# Designing a minibinder for CsgC

The target is the curli assembly protein CsgC from Pseudomonadaceae.

Target sequence: MVLAALLASASLQLQPLGPGQADLRLCFEPASPAIRYELLVTAQGPAGQTRSRQRGIADRPCPVHNRLDLAPESQVKARLRWWVDGVEQEEVHTETSLQPRPL

Starting binder sequence: MERPLRRYVFIVRYRGEILQVVDLTTSAQEVEFVPSQKIEGRIRRARWPSSREDEPDRDIRIVIRLD

Co-folded model of the target and the binder:
């Protein structure tokens, strides 16, 4: 029985902050150099689409903090692939639509 | 020994206007940012190097101009 892989967890939090703005955080518990990650963030809006990709190890608890300032009404999708000692874990997805103009 | 956090600020501009700002604080070993803009059938793309080991702990600011 491989219990070490069951003891690690990942948190991918995407929160809108206002018109066109979002905060994205990737955290792991525990932090471990045995954890590898690939984070893909896609932002789609009226001005087009952007994409970022980050690959690394979780040698600190929260290795990624992304702040987005995009066109209002943009859609943001984040997808996490991660591995513990080379064993792929369940993919984590989150998405949000950013606020339109304030009234 | 943990890798340092680096701050990447991607600023996408078109005709003097800032269209997007992506502010990324990360210890990732590889960072890629690909802006796509549909302006009358034109798509602009920028390529970023992988992390630079000889300039630790510095903000990296990247301005992408779309014609």

All the structures and binding outcomes that follow come from computation, and none has been measured.

## The binder's second and third strands

What does Gln37Tyr do on the binder's third strand? The glutamine only grazes target Ala47. The predicted effect is positive. Tyrosine packs against Ala47, probably because its broad ring covers this small residue better than a flexible amide does. This candidate becomes the parent, the best design so far, on which further swaps are made.

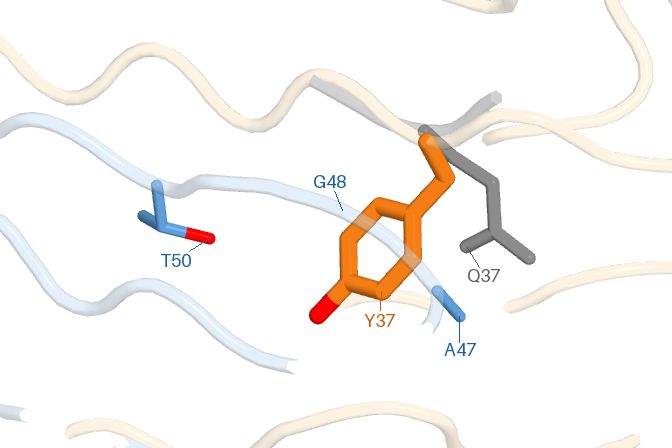
Gln37Tyr near target Ala47, Gly48 and Thr50, with the old side chain gray, the new one orange and target residues blue. In every panel, a dashed line is a polar contact in that particular model; the discussion ignores those that don't recur across predictions.

How do Gln20Gly, Leu24Ala and Glu30Arg fare together? On the second strand, Gln20 hydrogen-bonds to target Thr50 and packs against it and Leu70, while Leu24 rests on target Gln54 and Asn66. On the third, Glu30 pairs with the backbone of target Arg55 and forms a salt bridge to its side chain.

The predicted effect is strongly negative, and the parent stays. No reliable binding pose emerges. Glycine may loosen the strand, alanine offers less packing surface and arginine could repel Arg55, but their shares cannot be separated.

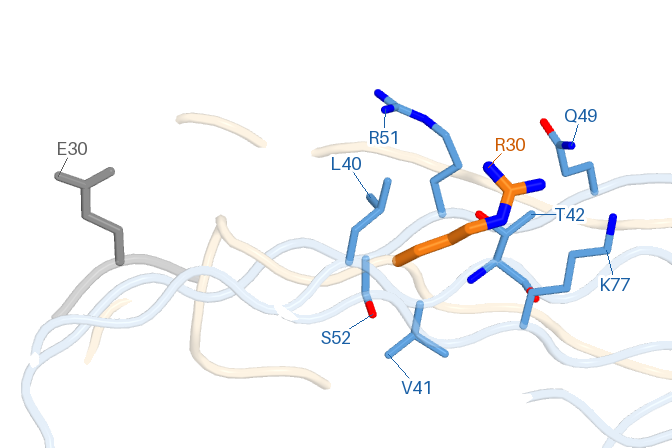
Glu30Arg overlaid on the parent's pose, with target residues including Gln49, Arg51 and Ser52.

What follows from Asp23Thr, Ser27Thr and Ser36Pro? The old residues form backbone hydrogen bonds with target Arg67, Pro63 and Gln49, respectively.

Here the predicted effect is sharply negative, so the swaps are dropped. The binder shifts: Thr23 pairs with target Asp69, Thr27 pairs with target His65, and Pro36 finds no stable partner. Binder Glu2 also loses its salt bridge to target Arg60. Proline is a plausible culprit, since it lacks the backbone NH used in strand pairing, though it is not tested alone.

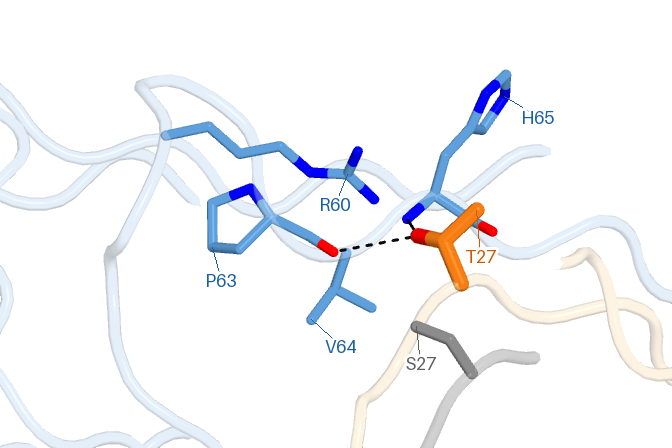
Ser27Thr with target Arg60, Pro63, Val64 and His65, the old binder overlaid on the new pose.

Does Val34Glu matter? This third-strand valine pairs with the backbone of target Arg51. The predicted effect is neutral, and valine stays. Glutamate keeps the pairing and adds a salt bridge to Arg51. An exposed ion pair may gain little over the contacts both charges already make with water.

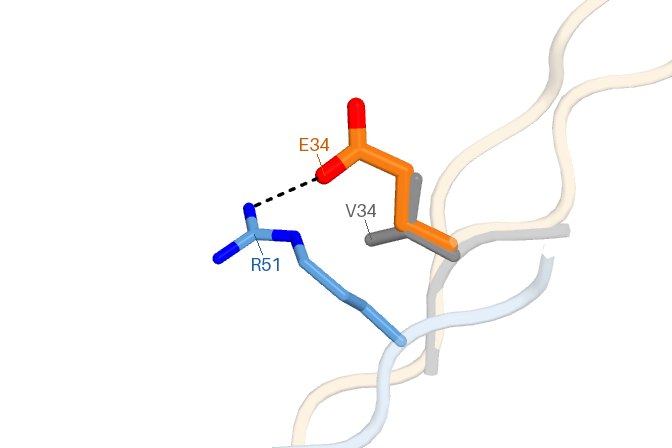
Val34Glu beside target Arg51.

What happens with Glu32Gln, Phe33Gln and Tyr37Gln, all on the third strand? Glu32 has backbone pairing and a salt bridge with target Arg53, Phe33 packs on target Thr50, and Tyr37 covers target Ala47.

The candidate is set aside with a strongly negative predicted effect. It has no dependable pose. Giving up tyrosine reverses the earlier gain, and losing a charge and another ring probably adds to the damage.

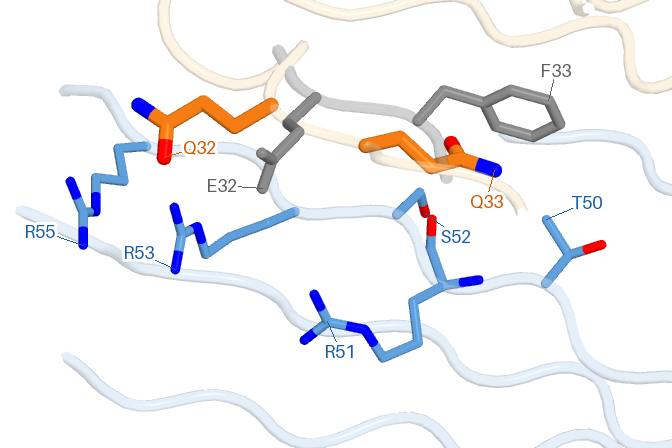
Glu32Gln and Phe33Gln overlaid on the parent's pose, with target Thr50, Arg51, Ser52, Arg53 and Arg55.

## The N-terminal loop and strand contacts

How does the binder's opening loop respond to Met1Leu, Pro4Asp and Leu5Asp? Met1 brushes target Asp59, Pro4 brushes target Arg60, and Leu5 packs against that arginine.

The predicted effect is negative, leaving the parent in place. Asp5 forms a salt bridge with Arg60, but Asp4 sits near the like charge of Asp59, and Leu1 makes no lasting contact. Binder Glu2 loses its hold on Arg60, and binder Arg3 its backbone bond to Asp59. The added acids seem to disrupt more than they supply.

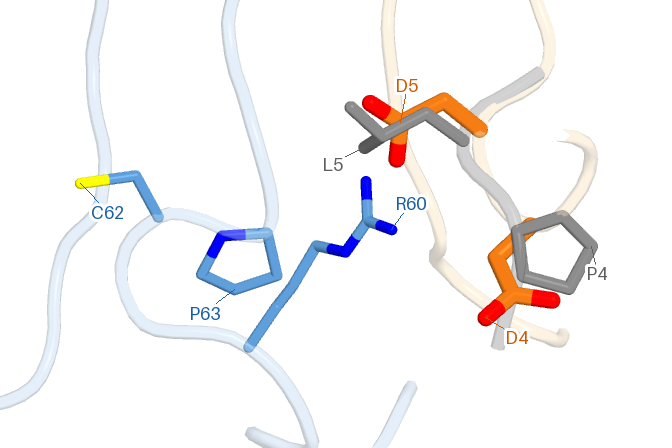
Leu5Asp and Pro4Asp near target Arg60, Cys62 and Pro63.

What comes of Arg3Thr, Gln20Ala and Ser36Arg? Arg3 packs on target Asp59 and hydrogen-bonds through its backbone to Asp59 and Arg60. Gln20 touches target Thr50 and Leu70, and Ser36 pairs with target Gln49.

Together they have a positive predicted effect, and all three enter the new parent. Thr3 keeps the backbone bonds and adds a side-chain hydrogen bond to Asp59. Ala20 only skims the target, and binder Arg36 retains the pairing. Elsewhere, binder Asp23 packs on target Arg67, binder Tyr37 reaches target Gln49, and the backbone of binder Ala28 bonds to the target's own Tyr37. Threonine's hydroxyl may suit the acidic Asp59, but no swap can be credited individually.

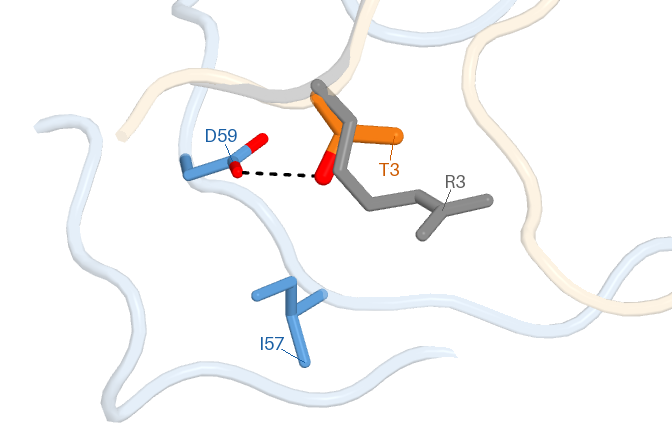
Arg3Thr beside target Ile57 and Asp59.

## The second strand and surrounding positions

Does Thr25Ser change anything? Thr25 pairs with the backbone of target His65. The predicted effect is negligible, so threonine remains. Serine makes the same backbone contact, suggesting that threonine's methyl group contributes little.

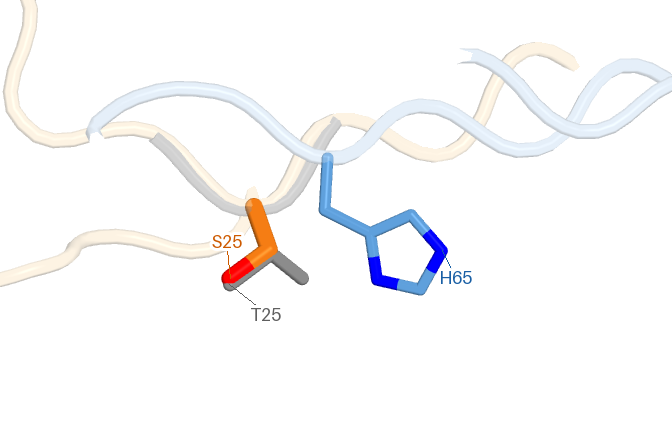
Thr25Ser beside target His65.

How do Leu19Ile, Leu24Glu and Ala28Ser perform? Leu19 lightly touches target Ala71, and Leu24 packs on target Gln54 and Asn66. Ala28, in the loop between the strands, rests on Gln54 and bonds to target Tyr37.

A large negative effect is predicted, and the parent is kept. The binder cannot be placed with confidence. Leu24Glu is the most drastic change and may force a charge into a packed site, though the other swaps could contribute.

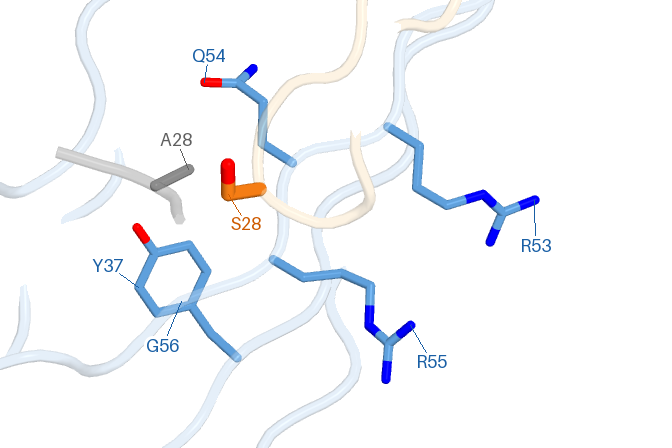
Ala28Ser overlaid on the parent's pose, with target Tyr37, Arg53, Gln54, Arg55 and Gly56.

What about Asp23Thr, Thr25Ile and Lys38Arg? These positions pair with the backbones of target Arg67, His65 and Ala47, respectively, and Asp23 also packs on Arg67.

The predicted effect is neutral, and none is adopted. The pairings survive. Position 23 loses its packing, while binder Val22 gains contact with target Leu68. Since Asp23Thr is tolerated here, it is unlikely to explain the earlier pose shift by itself.

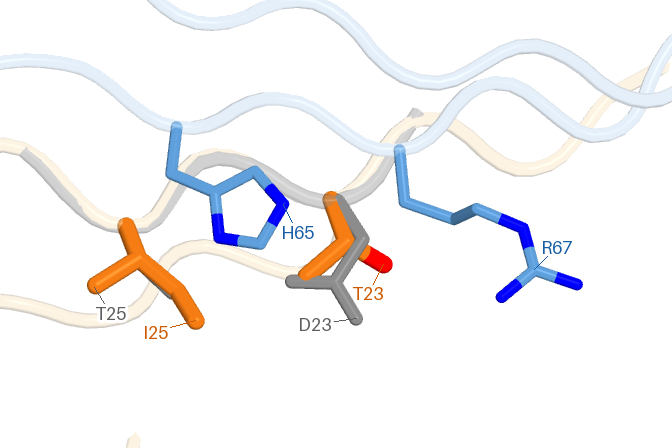
Thr25Ile and Asp23Thr with target His65 and Arg67.

What results from Glu2Tyr, Leu24Glu and Val34Asp? Glu2 packs on target Asp59 and Arg60 and forms a salt bridge with the latter. Leu24 lies against target Gln54 and Asn66, and Val34 pairs with target Arg51.

The predicted effect is heavily negative, so the parent stands. No credible pose is found. Every candidate replacing Leu24 has ended this way, which points to its hydrophobic packing, although it never changes alone. Aspartate also tends to suit strands poorly and may add a cost at position 34.

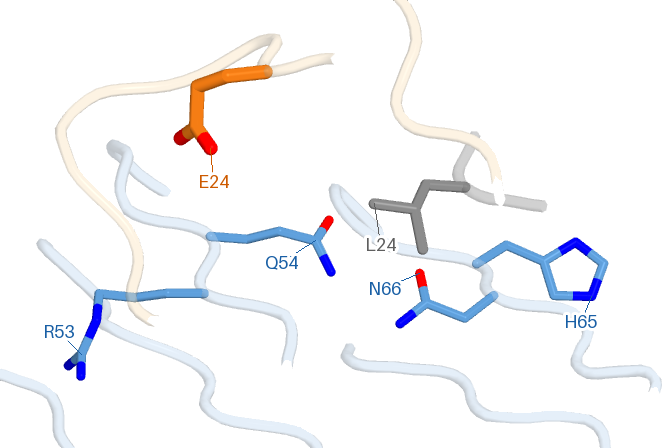
Leu24Glu overlaid on the parent's pose, with target Arg53, Gln54, His65 and Asn66.

What does Glu2Pro do by itself? The loop glutamate again starts with packing on target Asp59 and Arg60 and a salt bridge to Arg60. Its replacement has a neutral predicted effect and is not carried forward. Proline keeps the packing without the charge, so the salt bridge appears dispensable.

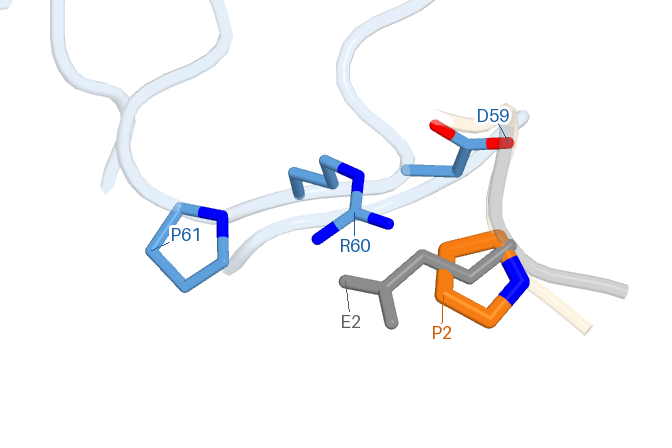
Glu2Pro near target Asp59, Arg60 and Pro61.

How does Thr25Ile behave alone? The threonine meets target His65 through the backbone. Little or no effect is predicted, and the parent is unchanged. Isoleucine preserves the pairing, as serine did, suggesting that side-chain polarity matters little here.

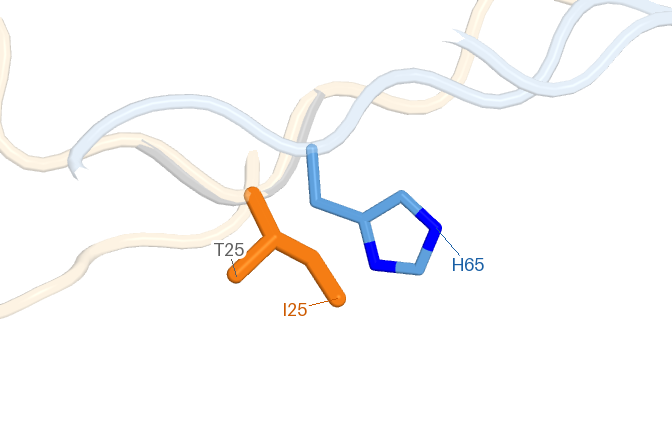
Thr25Ile beside target His65.

Does Val21Thr make a difference? Val21 pairs with the backbone of target Asp69. The predicted effect is again neutral, and valine is retained. Threonine holds the same bond, probably because its similar branched shape suits a strand.

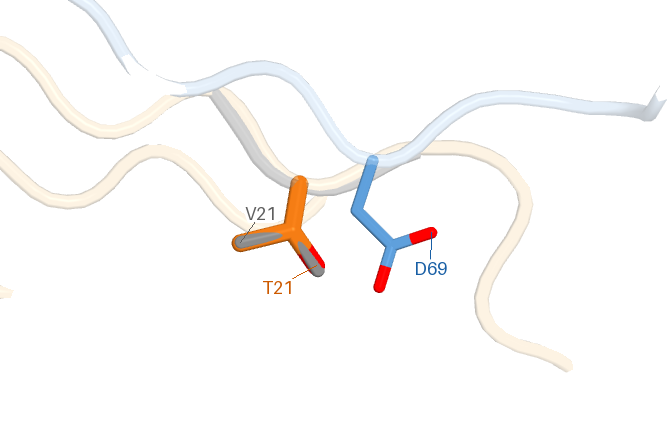
Val21Thr beside target Asp69.

## Side chains across the loop and both strands

What is the result of Thr3Ala, Ala20His and Val34Ala? Thr3 hydrogen-bonds to target Asp59 through both side chain and backbone. Ala20 skims target Thr50, Asp69 and Leu70, and Val34 pairs with target Arg51.

With a negative predicted effect, this candidate is passed over. Ala3 keeps its backbone bonds but lacks the hydroxyl, and Ala34 stays paired. His20 bonds to Thr50 and packs on it and Leu70, and binder Ser27 gains a bond to Asp59. However, binder Ala28 loses target Tyr37, and binder Tyr37 loses target Gln49. The missing hydroxyl or the added bulk at position 20 may undo the parent's improved fit.

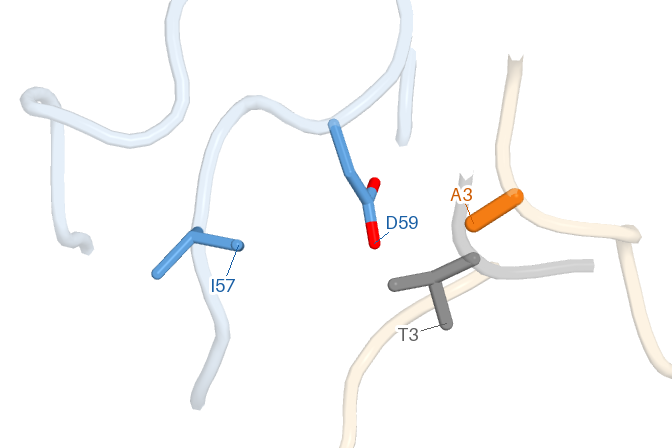
Thr3Ala beside target Ile57 and Asp59.

What does Gln29Glu bring to the start of the third strand? Gln29 pairs with the backbone of target Arg55. The predicted effect is essentially nil, so glutamine stays. Glutamate keeps the pairing, packs on target Gly56 and forms a salt bridge with the target's Arg36. As at position 34, competition from water may offset the new ion pair.

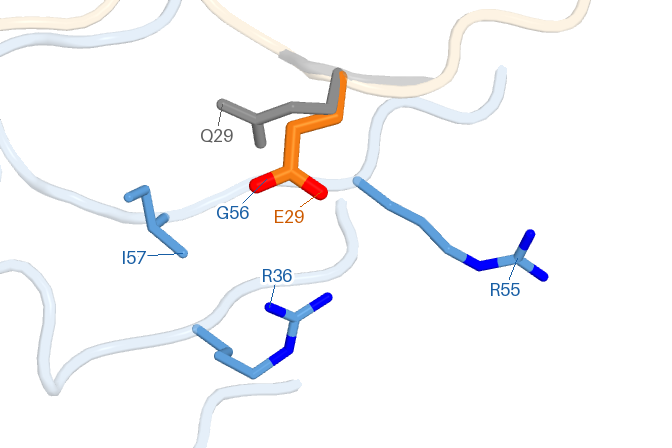
Gln29Glu with target Arg36, Arg55, Gly56 and Ile57.

How do Met1Ala, Ala20Asp and Glu32Leu fare? Met1 grazes target Asp59, Ala20 lightly meets target Thr50, Asp69 and Leu70, and Glu32 has backbone pairing and a salt bridge with target Arg53.

The predicted effect is negative, and the parent is retained. Ala1 still grazes Asp59, while Asp20 packs on Leu70 and bonds to the backbone of target Ala71. Leu32 stays paired but trades the salt bridge for packing. Despite some new contacts nearby, binder Phe33, Arg36 and Tyr37 lose their holds on target Thr50, Gln49 and Ala47, respectively. The third strand seems to sit less well, though the responsible swap is uncertain.

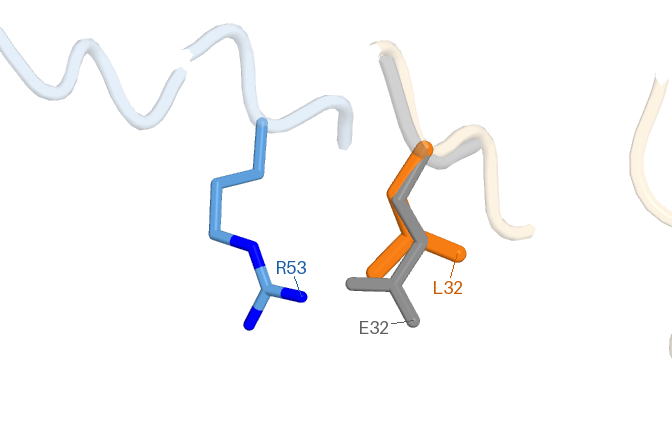
Glu32Leu beside target Arg53.

## What CsgC asks of a binder

The best design carries Arg3Thr, Gln20Ala, Ser36Arg and Gln37Tyr. Its predicted binding is much better than that of the starting design, and its interface is modelled with confidence.

Final binder sequence: METPLRRYVFIVRYRGEILAVVDLTTSAQEVEFVPRYKIEGRIRRARWPSSREDEPDRDIRIVIRLD

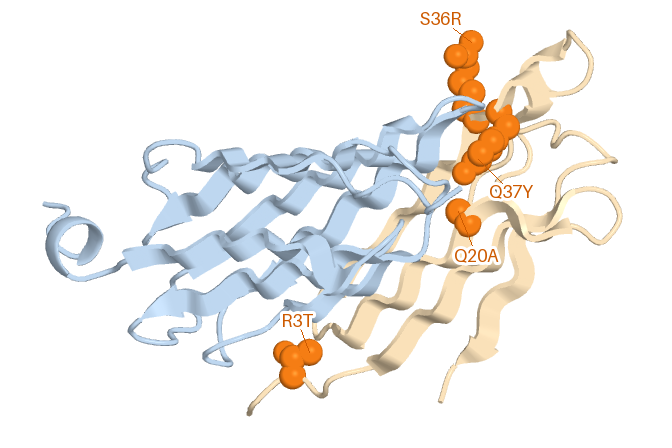
The whole final complex, with the target pale blue, the binder pale orange and side chains that differ from the start as orange spheres.

The predictions favor a binder that pairs with two target strands. Binder positions 21, 23, 25 and 27 follow the target from Asp69 to Pro63, while 29, 30, 32, 34, 36 and 38 follow it from Arg55 to Ala47. Several of these accept other side chains, provided the backbone pairing holds.

Among side chains, the clearest modelled gain comes from tyrosine at binder position 37, which ends up covering target Ala47 through Thr50. Evidence from grouped swaps also favors hydrophobic Leu24 against target Gln54 and Asn66, aromatic Phe33 against target Thr50, and glutamates at 30 and 32 facing target Arg55 and Arg53. Threonine at 3, beside target Asp59, is favored in combination with alanine at 20 and arginine at 36.

The same predictions argue against shrinking or charging Leu24, putting proline in the paired strand at 36, or adding acids at 4 and 5 near target Asp59. Extra contacts are no guarantee of progress: new salt bridges at 29 and 34 leave predicted binding about the same, and the candidates that enlarge Ala20 gain local contacts yet fare worse overall.